The target is the FAD assembly factor SdhE from Gammaproteobacteria.

Target sequence: MRELDRLLERWLEQGWRASPTDEREAFLRLLDSEDDRLWKWFLGHERSDDPQVDALVQRIRSLPH

Starting nanobody (VHH), numbered sequentially along the chain: AVQLQASGGGFVQPGGSLRLSCAASGFTHILSVIGWFRQAPGKEREFVSAIELGSGITYYADSVKGRFTISRDNSKNTVYLQMNSLRAEDTATYYCAAALVESIAESEFVYWGQGTQVTVSS

Co-folded model of the target and the binder:
Amino acid sequence: MRELDRLLERWLEQGWRASPTDEREAFLRLLDSEDDRLWKWFLGHERSDDPQVDALVQRIRSLPH
Amino acid sequence: AVQLQASGGGFVQPGGSLRLSCAASGFTHILSVIGWFRQAPGKEREFVSAIELGSGITYYADSVKGRFTISRDNSKNTVYLQMNSLRAEDTATYYCAAALVESIAESEFVYWGQGTQVTVSS
Repeated sequence: MRELDRLLERWLEQGWRASPTDEREAFLRLLDSEDDRLWKWFLGHERSDDPQVDALVQRIRSLPH
Repeated sequence: AVQLQASGGGFVQPGGSLRLSCAASGFTHILSVIGWFRQAPGKEREFVSAIELGSGITYYADSVKGRFTISRDNSKNTVYLQMNSLRAEDTATYYCAAALVESIAESEFVYWGQGTQVTVSS
């Protein structure tokens, strides 16, 4: 899970402080998801049914390594 | 998911001591700060103490400085609050909480444990 951890940590560094409340809540819902589902979302194999979580996943996927 | 479990509360006489524990489990490596807040009945929740998990920098509310010490067990993701010289006004439910970023502002604490009761009375 190190690659997923690094993506999430980059988001916390780059996006969290400026995020509005609803986006922060979506991030916490994202963190509550099971790891295999998170990987499917980040690999592009599946989309979240929650539009706010899905939008956040796409933003995180676009962050530089 | 992250879960926090607070323990170690109890009944103690003024001048006594208690040690609270906050055990973090789950996806804990994303946490940046663990801290303690307290709330007495009819009062607002207030900050007590916090520790930055990376740097080890500690913070204390003025009302507890010199009496309380926060520390961390590096191997177990457990944070401790040693409470000495307890007073009646320390009576409260104590909550451990965690933030994802380095901040002690209450609004930045997004994970909260269940409380543990501390009662200081004769």

All structures and changes in binding described here were predicted by a computational model, not measured.

## Mutant 1: V101F

V101, in the binder's CDR3 loop, rested against target W16 and R17 and was swapped for phenylalanine. Per the model, V101F lowered affinity for the target sharply. The mutant could not be placed reliably on SdhE, perhaps because an aromatic ring was too bulky for the space that valine occupied. The starting design was kept.

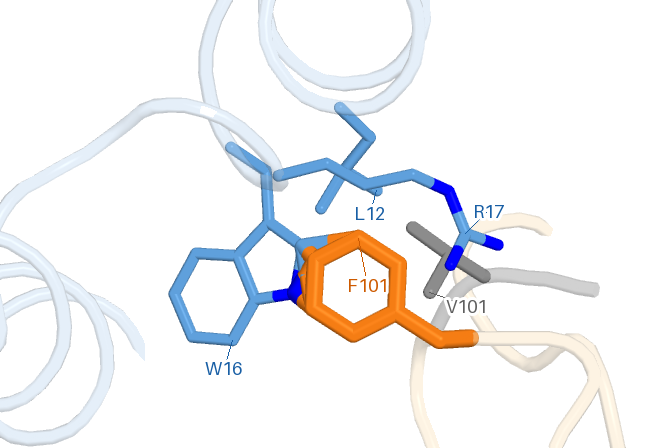
V101F beside target L12, W16 and R17, with the old side chain in gray, the new one in orange and the target's residues in blue. Dashes in these pictures mark polar contacts in a single prediction; some don't hold up in repeat predictions, and the text doesn't count them.

## Mutant 2: E108Y

Tyrosine replaced CDR3 residue E108, which formed a hydrogen bond to target W16 and a salt bridge with target R24. The predicted effect on binding was strongly negative. No dependable complex emerged, and the swap was dropped. Tyrosine can form hydrogen bonds, but it is large and uncharged, so it probably left the arginine without a suitable partner.

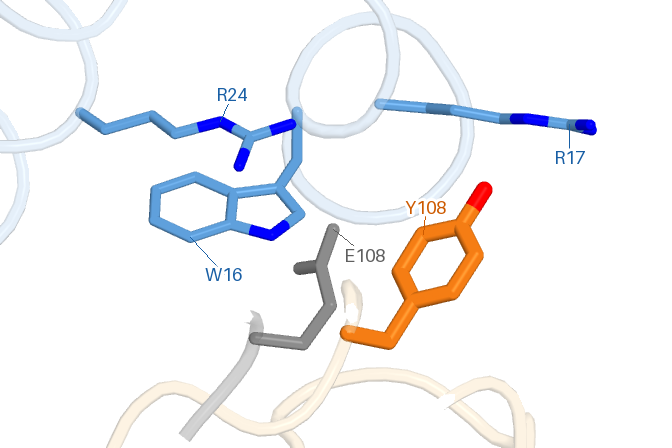
E108Y with target W16, R17 and R24.

## Mutant 3: F27I

The binder's F27, in CDR1, lay against target D5, L8 and L31 and was changed to isoleucine. The variant was predicted to bind about as strongly as the starting design. I27 only grazed target L31, and binder I30 lost its contact with target L12. The ring's packing therefore seemed to contribute little, but with nothing gained, phenylalanine stayed.

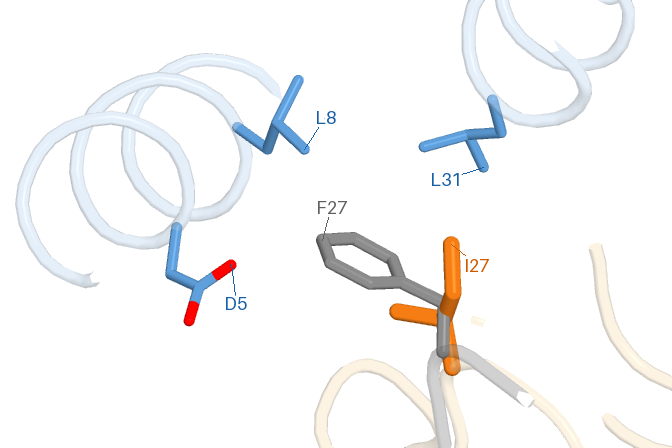
F27I near target D5, L8 and L31.

## Mutant 4: I30L

CDR1 residue I30, which touched target L8 and L12, was swapped for its isomer leucine. Incorporating I30L boosted predicted affinity. L30 kept those contacts and also reached target E9 and L31, although binder Y111 loosened from target L28. Leucine branches farther from the backbone than isoleucine, which may have let it fit this largely hydrophobic helical surface more closely. The I30L mutant became the best design so far.

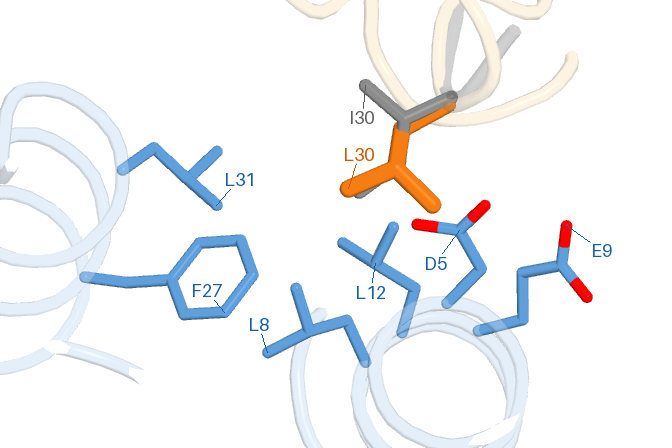
I30L among target L8, E9, L12 and L31.

## Mutant 5: V110A

In the I30L background, alanine replaced V110, a CDR3 residue nestled against target W16 and L28. According to the model, V110A lowered affinity. The bound arrangement was uncertain, but a lone methyl group was probably too small to cover the nonpolar surface that valine had covered. Valine was retained.

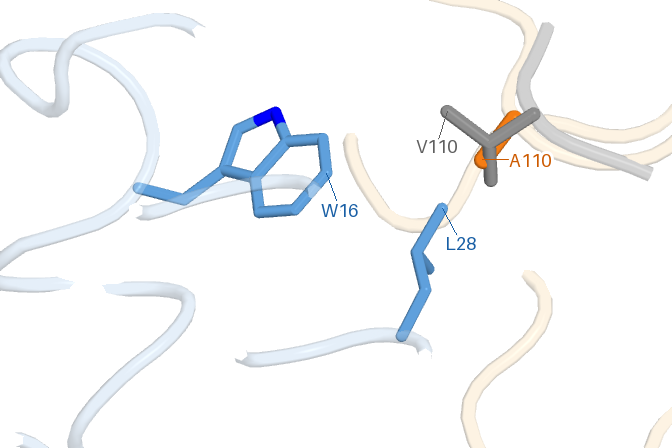
V110A beside target W16 and L28.

## Mutant 6: L30S

The binder's new L30, in contact with target L8, E9, L12 and L31, was changed to serine. The computed effect on binding was strongly negative, and the model found no convincing way to seat the mutant. A small polar side chain would be a poor match for the target's cluster of leucines, which suggested that hydrophobic bulk mattered here as well as shape. L30 stayed.

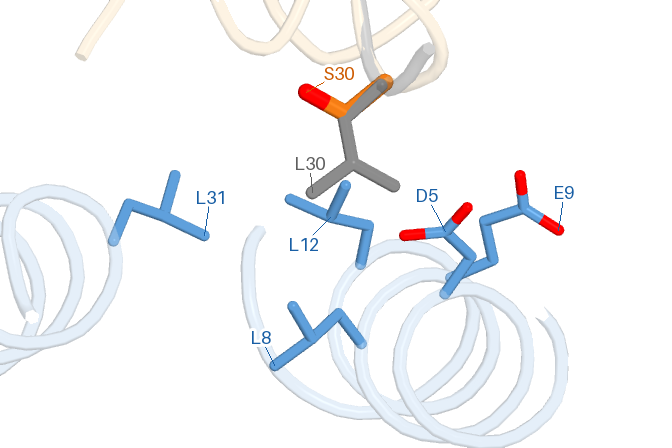
L30S among target L8, E9, L12 and L31.

## Mutant 7: L100G

CDR3 residue L100 sat against a hydrophobic patch formed by the target's L12, W16 and F27, and was swapped for glycine. The variant was predicted to bind far less strongly than the best design so far. Its position on the target could not be established. Glycine removes the side chain and frees the backbone, so lost packing and a looser loop could both have contributed. The swap was discarded.

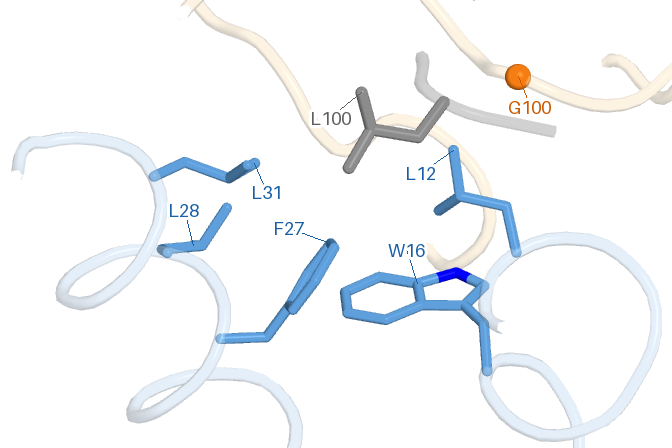
L100G with the target's L12, W16, F27, L28 and L31.

## Mutant 8: Y111V

Valine replaced CDR3 residue Y111, which only brushed target L28 and L31. Incorporating Y111V reduced modelled affinity, and tyrosine was kept. V111 made no lasting contact with the target. Elsewhere, binder A1 gained backbone hydrogen bonds to target S33 and D35, and binder F27 met target L4, while binder H29 lost its packing against target D5. The tyrosine may have helped set the binder's orientation despite its light touch.

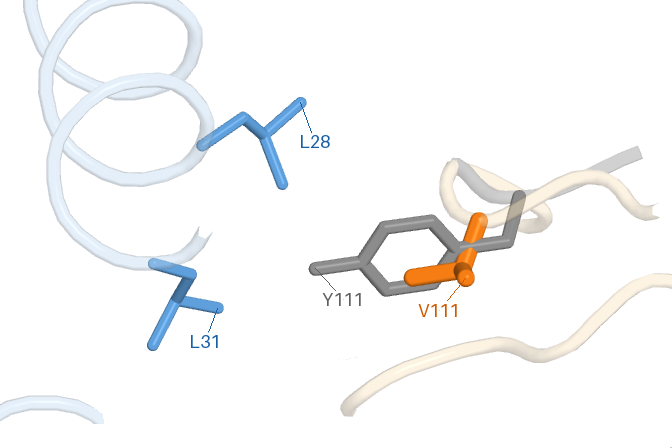
Y111V near target L28 and L31.

## Mutant 9: S103E

CDR3 residue S103, which had no stable contact with the target, was swapped for glutamate. Per the model, S103E boosted affinity. E103 formed a salt bridge with target R17, presumably because it had both the reach and the negative charge that serine lacked. A position beside the interface had thus become part of it, and I30L+S103E became the best design so far.

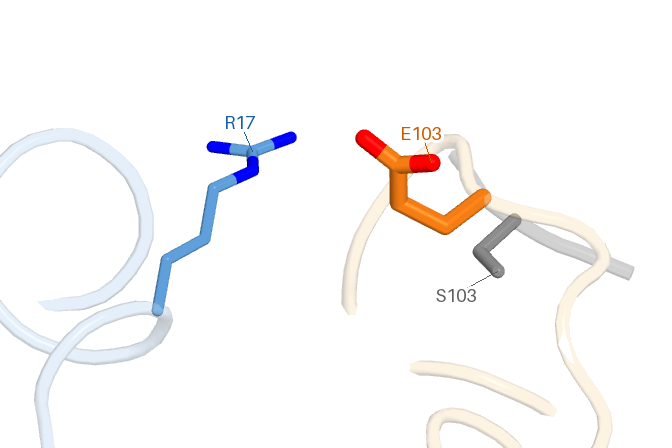
S103E beside target R17.

## Mutant 10: Y111L

Binder Y111, still only skimming target L28 and L31, was changed to leucine. The predicted effect on binding was negative, so tyrosine remained. L111 made marginal contact with target L28. Binder A1 gained backbone hydrogen bonds to target L31 and D35, and binder F27 reached target L4, but the hydrogen bonds from binder H29 to target D5 and from binder E108 to target W16 disappeared. As with valine, removing the ring seemed to shift contacts across the interface.

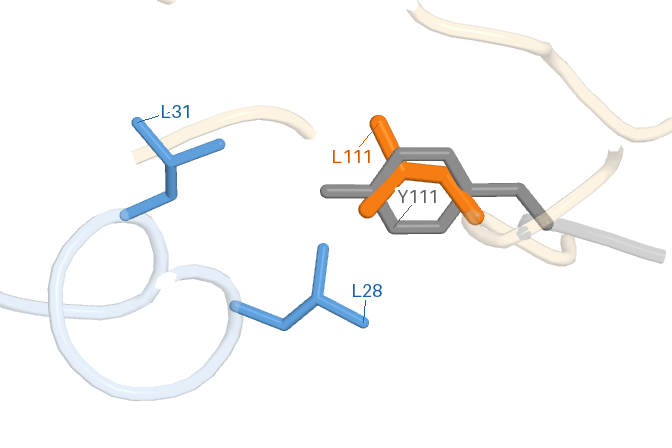
Y111L near target L28 and L31.

## Mutant 11: H29S

Serine replaced CDR1 residue H29, which leaned against target D5 and formed a hydrogen bond with it. In the model, this variant bound about as strongly as the best design so far. S29 gave up the packing but preserved the hydrogen bond, suggesting that a small hydroxyl group could serve the aspartate as well as the ring did. The swap was not carried forward.

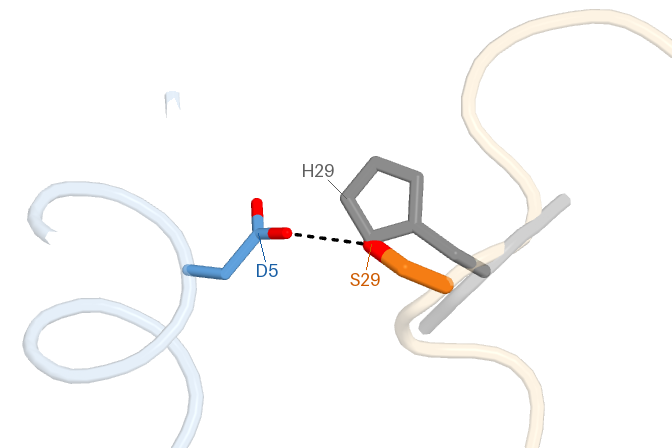
H29S beside target D5.

## Mutant 12: V110L

Binder V110, in contact with target W16 and L28, was enlarged to leucine. Incorporating V110L greatly reduced predicted affinity and left no trustworthy structure of the complex. Since alanine had also scored below valine, the site probably called for a particular size and shape, with alanine underfilling it and leucine crowding it. Valine was again retained.

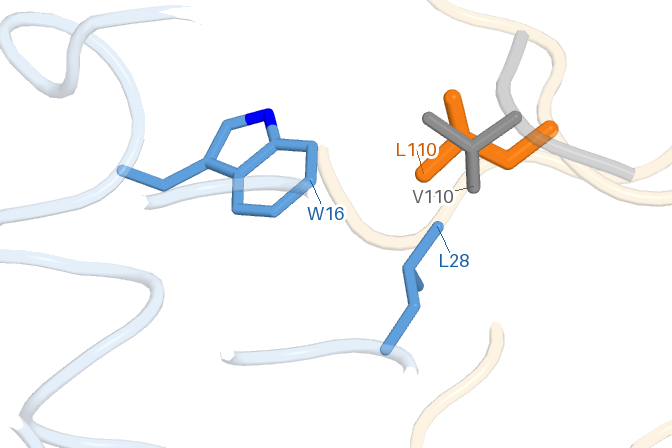
V110L beside target W16 and L28.

## Mutant 13: E108Q

Binder E108, the partner of target W16 and R24, was swapped for glutamine, which has nearly the same shape but no charge. By the model's estimate, E108Q lowered affinity sharply. Q108 still formed a hydrogen bond to W16, but the salt bridge with R24 was gone. This swap separated charge from size more cleanly than E108Y had, and pointed to the charge as the essential feature. Glutamate stayed.

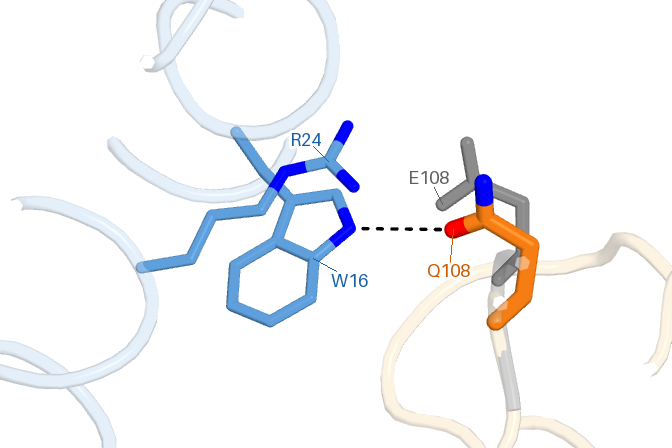
E108Q with target W16 and R24.

## Mutant 14: F27R

In the best design so far, the binder's F27 made only glancing contact with target D5, L8, L31 and D35. It was changed to arginine, and the predicted effect on binding was positive.

R27 formed a salt bridge with target D35, donated hydrogen bonds to the backbone of target L31 and S33, and lay against L31. Binder A1 gained a backbone hydrogen bond with target L31, while binder L30 lost contact with target E9. Arginine's long chain and charged tip apparently engaged polar groups that neither phenylalanine nor isoleucine could use. F27R+I30L+S103E became the best design so far.

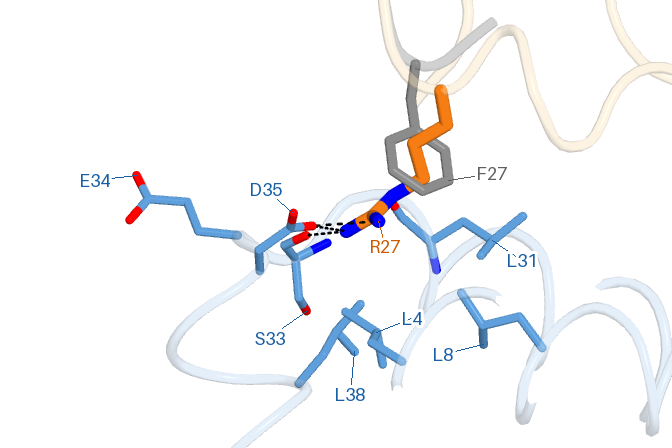
F27R with target L31, S33, D35 and nearby residues.

## Mutant 15: L100N

Asparagine, similar in size to leucine but polar, replaced binder L100 against the target's L12, W16 and F27. The variant was predicted to bind far less strongly than the best design so far and was set aside.

N100 still touched target L12 and W16 but no longer reached the target's F27. Binder R27 lost its packing against target L31 and its hydrogen bonds to the target backbone. New contacts from binder R27, H29 and Y111 to target L8, E9 and L31, respectively, did not compensate. Burying an amide in a hydrophobic patch was probably costly, since it must shed water without finding good replacement partners.

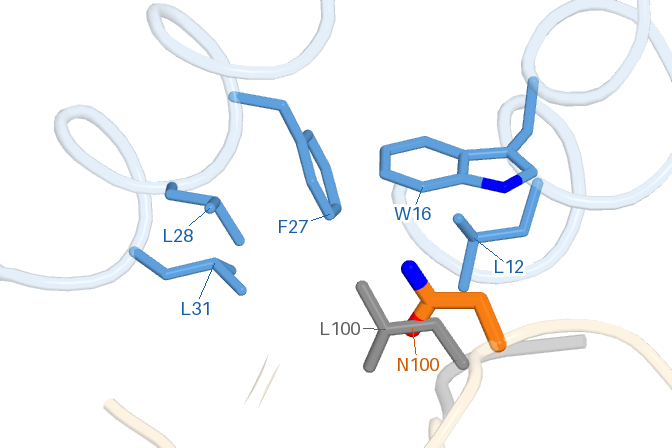
L100N with the target's L12, W16, F27, L28 and L31.

## Mutant 16: L100T

Binder L100 was next swapped for threonine, at the same patch of target L12, W16 and F27. Incorporating L100T greatly reduced computed affinity, and the model did not settle on a binding mode. Threonine is shorter than leucine and partly polar. Together with glycine and asparagine, it suggested that the patch needed both leucine's reach and its nonpolar character. L100 was kept.

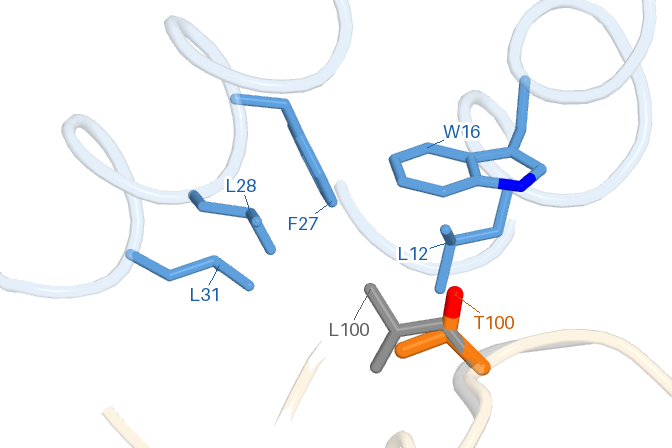
L100T with the target's L12, W16, F27, L28 and L31.

## Mutant 17: H29N

Binder H29, which met target D5 through packing and a hydrogen bond, was changed to asparagine. Per the model, H29N left affinity essentially unaltered. N29 retained only the hydrogen bond, and binder R27 lost its packing against target L31. As with serine, a polar group able to bond to the aspartate seemed sufficient. Histidine remained in place.

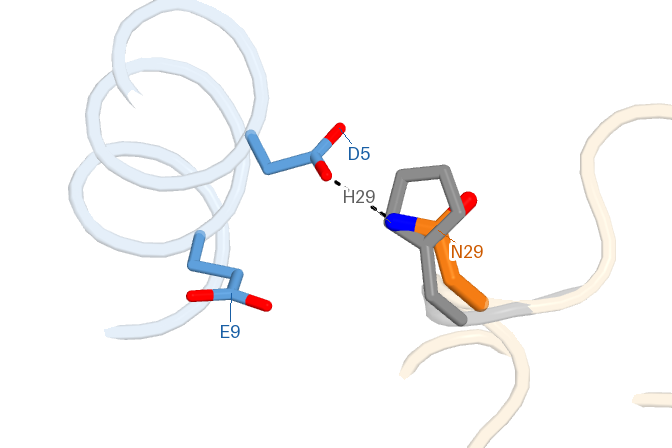
H29N near target D5 and E9.

## What the target wants from a binder

The best design overall was F27R+I30L+S103E. It was predicted to bind far more strongly than the starting design, and its interface was modelled with confidence.

Final sequence: AVQLQASGGGFVQPGGSLRLSCAASGRTHLLSVIGWFRQAPGKEREFVSAIELGSGITYYADSVKGRFTISRDNSKNTVYLQMNSLRAEDTATYYCAAALVEEIAESEFVYWGQGTQVTVSS

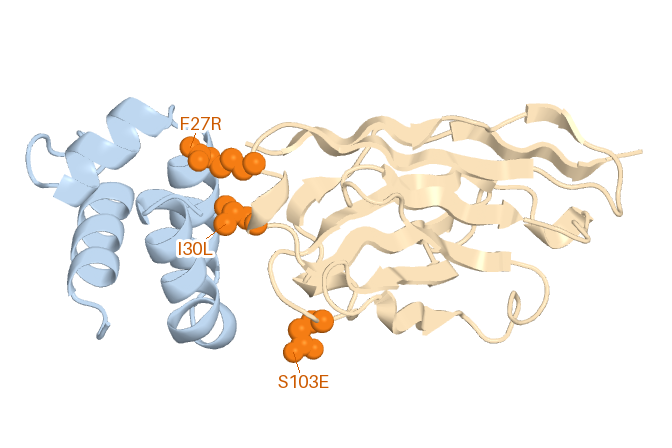
The whole final complex, with the target in pale blue, the binder in pale orange and the side chains changed by F27R+I30L+S103E as orange spheres.

The predictions favored a closely fitted hydrophobic center against the target's helices. Binder L30 covered target L8, L12 and L31, and binder L100 covered target L12, W16 and F27. Compact valines at binder positions 101 and 110 both lay against target W16. At binder position 111, near target L28, tyrosine was preferred to either aliphatic replacement.

Around this center, the predictions favored complementary charges: binder E108 for target R24, binder E103 for target R17, and binder R27 for target D35 and the nearby backbone. Binder position 29 was more tolerant, as histidine, serine and asparagine each supplied a hydrogen bond to target D5.

The binder swaps to avoid, by these predictions, were those that put small or polar residues at 30 or 100, added a bulky ring at 101, shrank or enlarged the valine at 110, removed the ring at 111, or took away the negative charge at 108.